A histidine on one helix of the target, the adenylation domain-containing protein of a bacterial NAD-dependent DNA ligase, lies against the last helix of an 85-residue minibinder. The rest of the site includes hydrophobic side chains and positively charged arginines. All structures and binding outcomes described here come from computational prediction, and none from experiment.

Target sequence: MNSLLQQRLRQFLVHSYLYYKLDESIINDTEYDRICMELRDLLKKHPEEDLPFRKIAEKALGDEASGYSIRQYPPSIISASMHLLYQNNYRQQMSFTHFLERFGARVATESHG

Starting binder sequence: SFSLKEFKEELKEVDDFSGDLIKKLEEIEKSEEDSEEEKLVKILKAINEFIKKVRKHYKDKDPEKYDKYIDILNNAKSDIYPELF

This is the structural model for those sequences.
């Protein structure tokens, strides 16, 4: 199992969710673009590697060079995204529970009705 | 950064309800087959399962202890995720 491929896939999904669904960012555009490009290359290099969420990324990067087109994100990716955003921007101000209450409407529309 | 030792100490200070989680964490730590990344993923899974138990057991019956456990568990997750992403 290619650990770099798995890491780039998780990074791609998390940072796409933050940027396109929450209008938040914890990395700059250059770093995000590099993640997208590296992931596309790694997916081509390892075509038979069975990975969680592989198809979501292949579709998005095949149509565009970003995660813009992703409509639904796995709940585990949403959870990871919220913890990363919390750790990076909100942990000194509030508890994680209060952070989720503040973001609840935006997260609820992404998870289900 | 995530410290498994400090995490276990925090859990033990609340009460003994976390005993099965602590045992699971020690089993994960001892693994010679798992990489550091694989261990962190397994720890996250164990934390998520324990959150469900804490909610069922404490949320309506002892909200103060519920809040204490949830804070410890979510802080641990927030320490772990940056090492994976």
């Amino acid at each position: 199992m290619n650990s770099l491929l798995q890491q780039r896939l998780r990074q791609f999904l998390v940072h796409s969710y933050l940027y396109y669904k929450l209008d938040e960012s914890i990395i700059n555009d250059t770093e995000y673009d590099r993640i997208c490009m590296e992931l596309r290359d790694l997916l081509k290099k390892h075509p038979e590697e069975d990975l969680p969420f592989r198809k979501i990324a292949e579709k998005a990067l095949g149509d565009e060079a970003s995660g813009y087109s992703i409509r639904q994100y796995p709940p585990s990716i949403i959870s990871a995204s919220m913890h990363l955003l919390y750790q990076n921007n909100y942990r000194q101000q509030m508890s994680f529970t209060h952070f989720l209450e503040r973001f609840g409407a935006r997260v609820a529309t992404e998870s289900h009705g | 950064s995530f410290s498994l030792k400090e995490f276990k100490e925090e859990l033990k200070e609340v009460d003994d309800f976390s005993g099965d989680l602590i045992k699971k964490l020690e089993e994960i730590e001892k693994s010679e087959e798992d990489s550091e990344e694989e261990k962190l993923v397994k720890i996250l899974k164990a934390i998520n399962e324990f959150i469900k138990k804490v909610r069922k057991h404490y949320k309506d019956k002892d909200p103060e202890k519920y809040d204490k456990y949830i804070d410890i568990l979510n802080n641990a997750k927030s320490d772990i995720y940056p090492e994976l992403f």

That histidine is the target's His83, which meets Asn74, Lys77, Ser78 and Tyr81 on binder helix 4. Each variant is made from the working design, meaning the best one so far, and is compared with it.

## Variant 1: position 85

Swapping the binder's last residue, Phe85, to Val gives a better predicted binder. From the tail beyond helix 4, Phe rests against the target's Arg10, Val14, Ala80 and Leu84. Val retains Val14, Leu84 and a backbone hydrogen bond to the target's Gln11, while binder Tyr81 loses contact with target Leu84. A compact hydrophobic side chain may fit this patch more comfortably, even though it touches less. Val85 is carried forward.

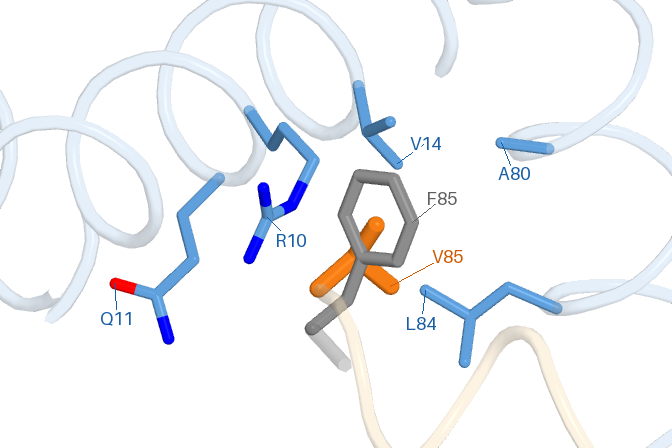
Phe85 to Val, with the old side chain in gray, the new one in orange, and the target's Arg10, Gln11, Val14, Ala80 and Leu84 in blue. The close-ups each come from a single predicted structure, whose polar contacts are dashed; a bond that most other predictions lack is treated as absent in the text.

## Variant 2: position 41

With Val41 to Phe, on binder helix 3, predicted binding is much weaker. Val has no steady contact with the target, and the variant cannot be placed reliably, so the contacts do not explain the loss. The working design is unchanged.

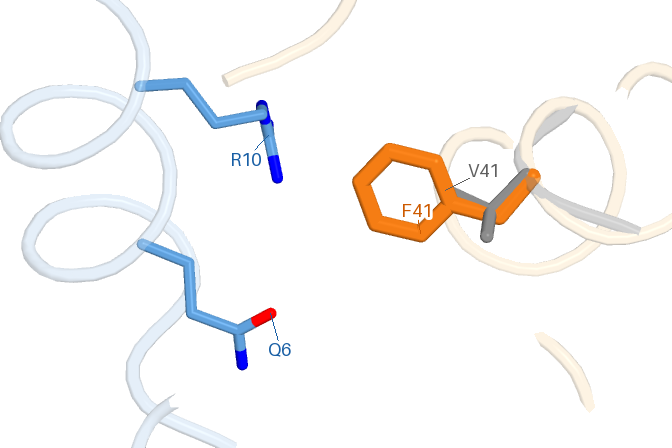
Val41 to Phe, laid onto the earlier design's pose, near the target's Gln6 and Arg10.

## Variant 3: positions 71 and 82

Asp71 to His and Pro82 to Tyr, both on binder helix 4, leave predicted binding essentially unchanged. Tyr82 lies against the target's Leu84 and Gln87, as Pro does, and His71 only grazes target Ser95, where Asp has no steady partner. Elsewhere, binder Ser78 and Asp79 pick up target Gln87, Val85 settles against target Gln11, and Ser78 leaves target Tyr86. These shifts seem to bring no net benefit, and neither swap is kept.

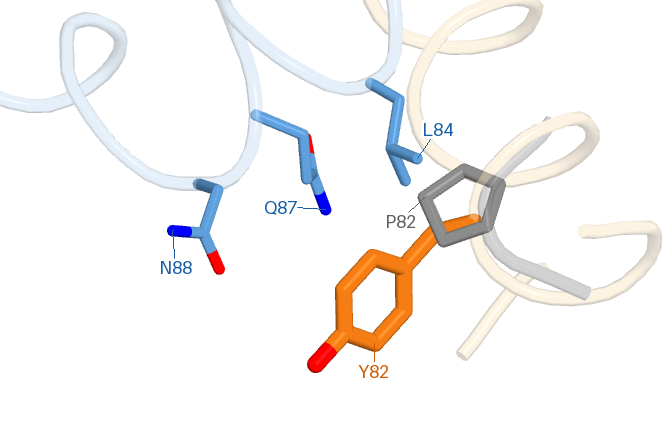
Pro82 to Tyr beside the target's Leu84, Gln87 and Asn88.

## Variant 4: position 37

Changing Glu37 to Trp on binder helix 3 is expected to hurt badly. Glu forms a salt bridge with the target's Arg10, whereas Trp simply leans on Arg10 and nearby Gln6. The backbone hydrogen bond from binder Leu84 to Arg10 also disappears, although Val85 gains packing with target Gln11. A large neutral ring appears to be a poor substitute for a negative charge here, and Glu37 stays.

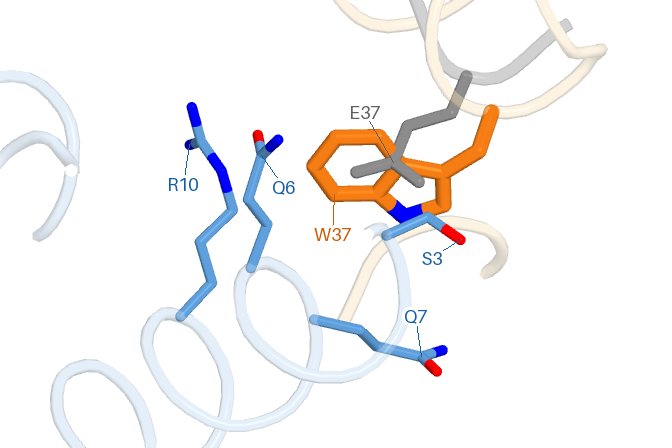
Glu37 to Trp with the target's Ser3, Gln6, Gln7 and Arg10.

## Variant 5: positions 78 and 82

Ser78 to Leu together with Pro82 to Ile makes a far poorer predicted binder. In the working design, Ser78 hydrogen bonds to the target's His83 and touches its Tyr86, while Pro82 sits against its Leu84 and Gln87. The variant has no dependable pose. Losing the serine hydroxyl could matter, but this pair of helix 4 swaps cannot separate the two effects, and both are dropped.

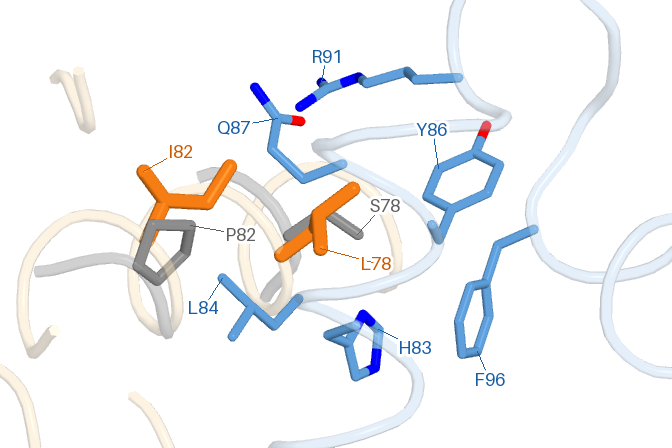
Ser78 to Leu and Pro82 to Ile, laid onto the earlier design's pose, with the target's His83, Leu84, Tyr86 and Gln87.

## Variant 6: positions 41 and 48

When Val41 to Phe is combined with Asn48 to Asp, both on binder helix 3, predicted binding is much stronger. Phe41 reaches the target's Arg10, which Val does not, and an aromatic ring is generally a good partner for arginine. Asn48 touches the target's Gly113, but Asp48 has no lasting contact.

Phe41 alone is strongly unfavorable in variant 2, so Asp48 makes the difference between those two variants, in a way its contacts do not explain. Whether it would help without Phe41 is untested. Both swaps join Val85 in the working design.

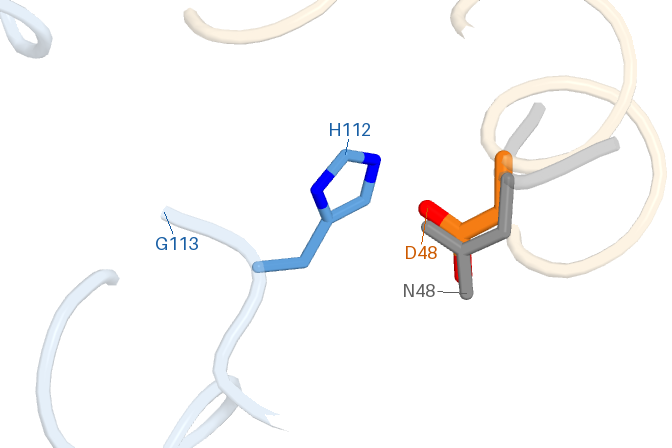
Asn48 to Asp near the target's His112 and Gly113.

## Variant 7: position 78

Predicted binding is greatly reduced by Ser78 to Tyr. The small serine fits against the target's His83 and Tyr86, and with Tyr no trustworthy arrangement of the complex emerges. Tyr also has a hydroxyl, but it probably sits too far out, on too bulky a ring, to reproduce the hydrogen bond to His83. Ser78 is retained.

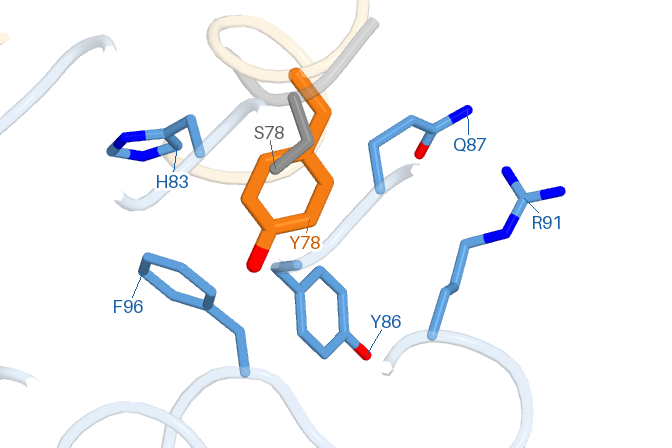
Ser78 to Tyr among the target's His83, Tyr86, Gln87, Arg91 and Phe96.

## Variant 8: position 37

The swap of Glu37 to Tyr yields a poorer predicted binder. A hydrogen bond to the target's Arg10 takes the place of the salt bridge. Taken with the Trp result, this suggests that a neutral polar contact recovers only part of what the carboxylate supplies. The working design keeps Glu37.

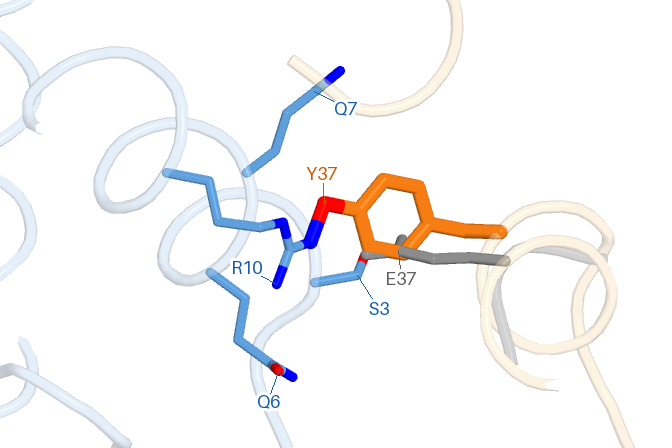
Glu37 to Tyr alongside the target's Ser3, Gln6, Gln7 and Arg10.

## Variant 9: position 77

Lys77 to Leu, on binder helix 4, is expected to hurt a great deal. Lys lies along the target's His83, while the position of the Leu variant on the target is uncertain. A short, branched, uncharged side chain may be unable to stand in for a long, flexible one, though there are no new contacts to confirm this. The swap is discarded.

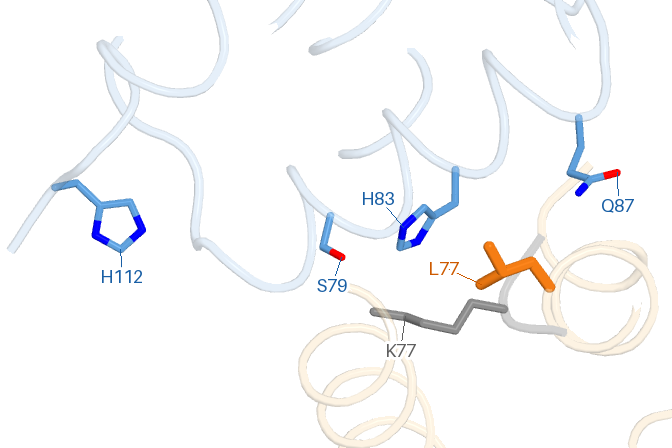
Lys77 to Leu with the target's Ser79, His83, Gln87 and His112.

## Variant 10: positions 77 and 85

With Lys77 to Arg and Val85 to Leu, predicted binding is weaker. Arg77 keeps the contact with the target's His83 and adds hydrogen bonds to it and to target Ser79. Leu85 extends beyond the target's Val14 and Leu84 to its Arg10 and Ala80, with a backbone hydrogen bond to its Gln11, much as Phe85 does in the starting design.

Extra contacts therefore do not ensure a better prediction. The result fits a preference for a small residue at 85, but either swap could be responsible, and neither is adopted.

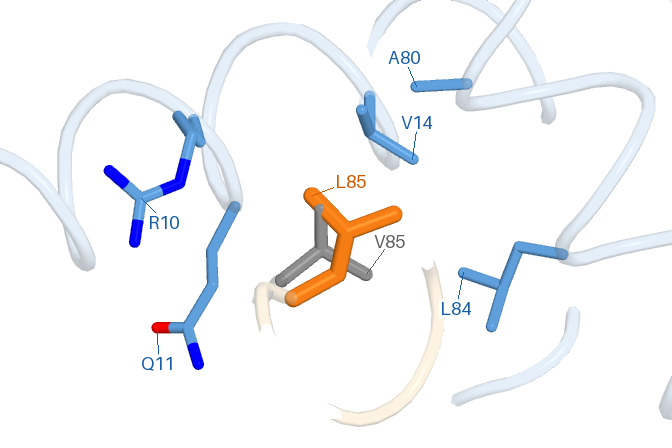
Val85 to Leu against the target's Arg10, Gln11, Val14, Ala80 and Leu84.

## Variant 11: positions 71 and 79

The variant carrying Asp71 to Arg and Asp79 to Tyr on helix 4 is a much poorer predicted binder. Asp79 forms a salt bridge with the target's Arg91, which Tyr replaces with a hydrogen bond and packing. Arg71 gives up the faint contact Asp has with target Ser95. Binder Asn75 also loses Arg91, and Ser78 loses target Tyr86. The missing charge pair is a plausible cause, though it is not isolated, and both aspartates remain.

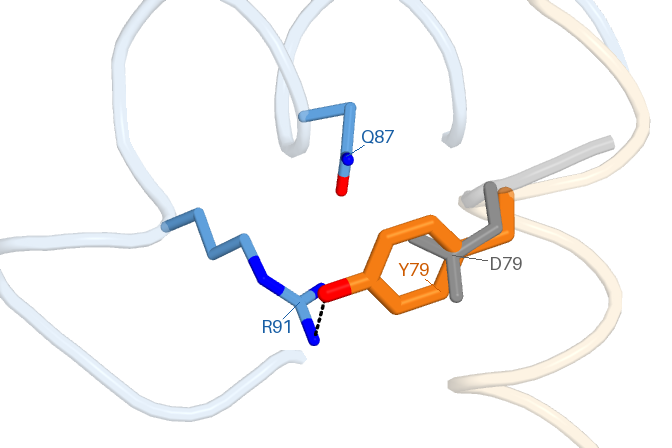
Asp79 to Tyr next to the target's Gln87 and Arg91.

## Variant 12: positions 77 and 82

Pairing Lys77 to His with Pro82 to Thr sharply reduces predicted binding. The original residues rest on the target's His83 and on its Leu84 and Gln87, respectively, and the variant finds no convincing placement. A shorter residue at 77 or a more polar one at 82 might be at fault. Neither swap is carried forward.

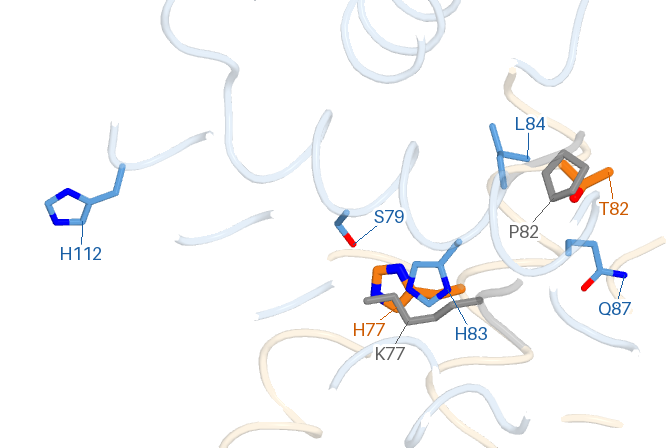
Lys77 to His and Pro82 to Thr with the target's Ser79, His83, Leu84 and Gln87.

## Variant 13: position 84

Swapping the binder's own Leu84 to Asp makes predicted binding far weaker. Leu, at the end of helix 4, holds the target's Arg10 through a backbone hydrogen bond, and the Asp variant cannot be positioned with confidence. That bond needs no particular side chain, so Leu may serve to keep the helix end in shape, a role for which Asp is generally less suited. Leu stays.

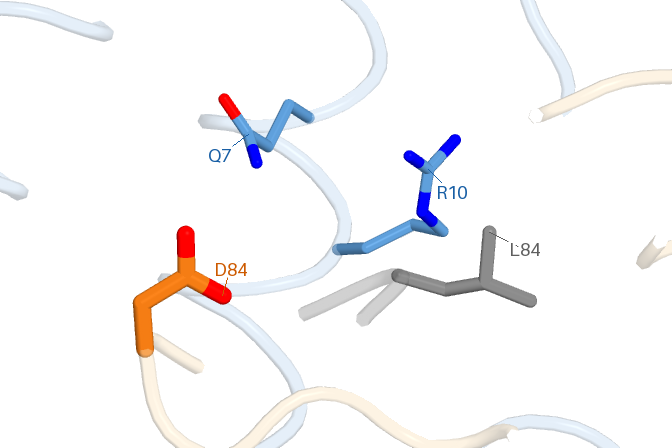
Binder Leu84 to Asp, laid onto the earlier design's pose, near the target's Gln7 and Arg10.

## Variant 14: positions 55 and 79

Together, Arg55 to Pro and Asp79 to Leu are expected to hurt severely. Leu79 only brushes the target's Gln87, leaving target Arg91 without its salt bridge, and binder Asn75 again loses Arg91. Pro55 forfeits a marginal contact with target His112 and may also distort binder helix 3, so the blame cannot be assigned to position 79 alone. Both swaps are set aside.

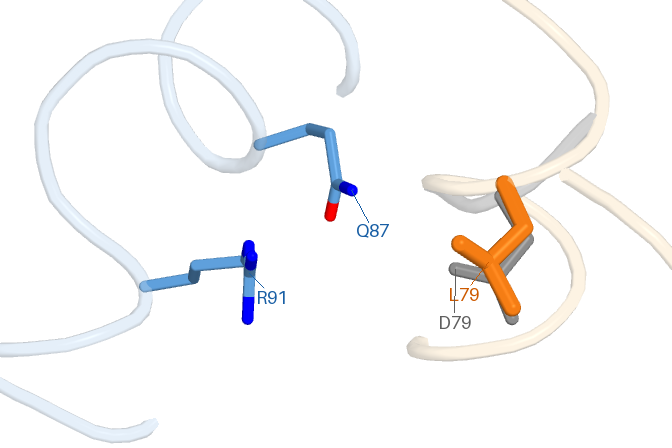
Asp79 to Leu beside the target's Gln87 and Arg91.

## Variant 15: position 78

On its own, Ser78 to Leu gives a much poorer predicted binder. Leu touches the target's His83, Tyr86 and Phe96 but cannot make serine's hydrogen bond. Binder Tyr81 gains a hydrogen bond to target Ser79, yet Asn74 comes away from His83, and both Asn75 and Asp79 lose target Arg91. The extra bulk seems to shift helix 4 out of place, which would also fit the Tyr result. Ser78 remains.

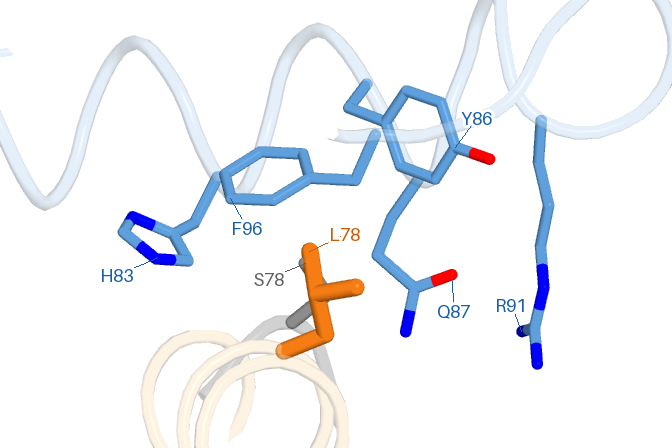
Ser78 to Leu among the target's His83, Tyr86, Gln87, Arg91 and Phe96.

## Variant 16: positions 81 and 84

Predicted binding falls steeply with the binder swaps Tyr81 to Phe and Leu84 to Phe. Phe81 sits on the target's Ala80 and His83 just as Tyr does, and Phe84 keeps the backbone hydrogen bond to target Arg10 while adding packing against it. The contacts offer no explanation for the drop, and the working design stands.

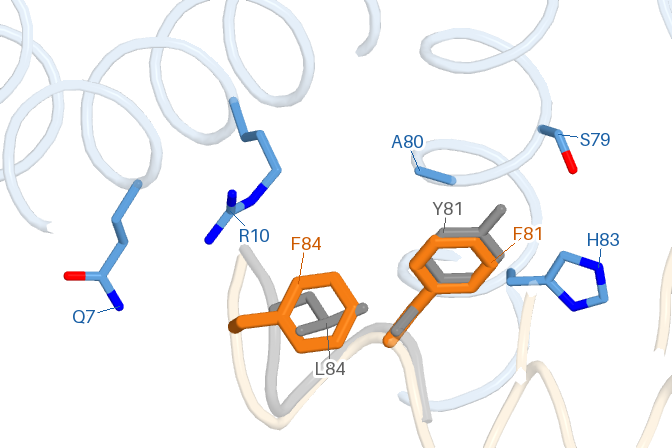
Binder Tyr81 to Phe and Leu84 to Phe with the target's Arg10, Ser79, Ala80 and His83.

## Variant 17: positions 81 and 85

Tyr81 to Leu plus Val85 to Gln leaves predicted binding much weaker. Leu81 preserves the contacts with the target's Ala80 and His83. Gln85, however, leaves the target's Val14 and Leu84 and makes a backbone hydrogen bond to its Gln7. Uncovering that hydrophobic patch is a likely cost, although losing Tyr81 may contribute as well. Neither swap is kept.

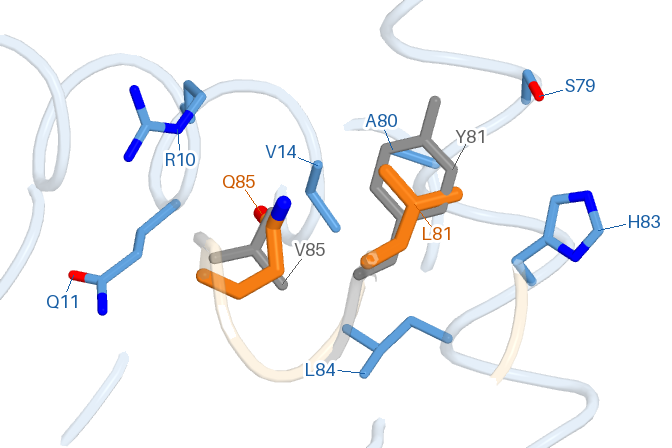
Tyr81 to Leu and Val85 to Gln with the target's Arg10, Gln11, Val14, Ala80, His83 and Leu84.

## The resulting design

The best design overall is variant 6, which carries Val41 to Phe, Asn48 to Asp and Phe85 to Val. It is a far better predicted binder than the starting design, and its interface is modelled with confidence.

Final binder sequence: SFSLKEFKEELKEVDDFSGDLIKKLEEIEKSEEDSEEEKLFKILKAIDEFIKKVRKHYKDKDPEKYDKYIDILNNAKSDIYPELV

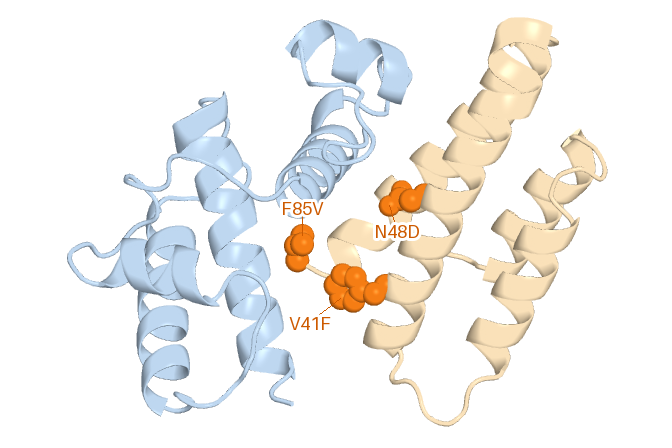
The whole final complex, with the target in pale blue, the binder in pale orange, and the side chains that differ from the start as orange spheres.

## What this target wants

The predictions favor an acidic partner for each arginine of the site, with binder Glu37 facing target Arg10 and Asp79 facing target Arg91. The evidence is firmer for Glu37, since Asp79 changes only alongside other swaps. At target His83, they favor the small, hydrogen-bonding Ser78 and the long Lys77, with Asn74 and Tyr81 also in contact.

At the binder's tail, compact, hydrophobic Val85 is preferred over Phe for covering target Val14 and Leu84. Binder Leu84 fares best left alone, while position 82 accepts Tyr in one paired swap, without gain. On helix 3, an aromatic Phe41 against target Arg10 is favored only in the company of Asp48, so the two belong together.

The predictions argue against bulk at binder position 78, neutral rings at 37, Leu at 77 and Asp at 84. With less certainty, because the swaps come in pairs, they also argue against removing the charge at 79, replacing Tyr81, or putting a polar residue at 85.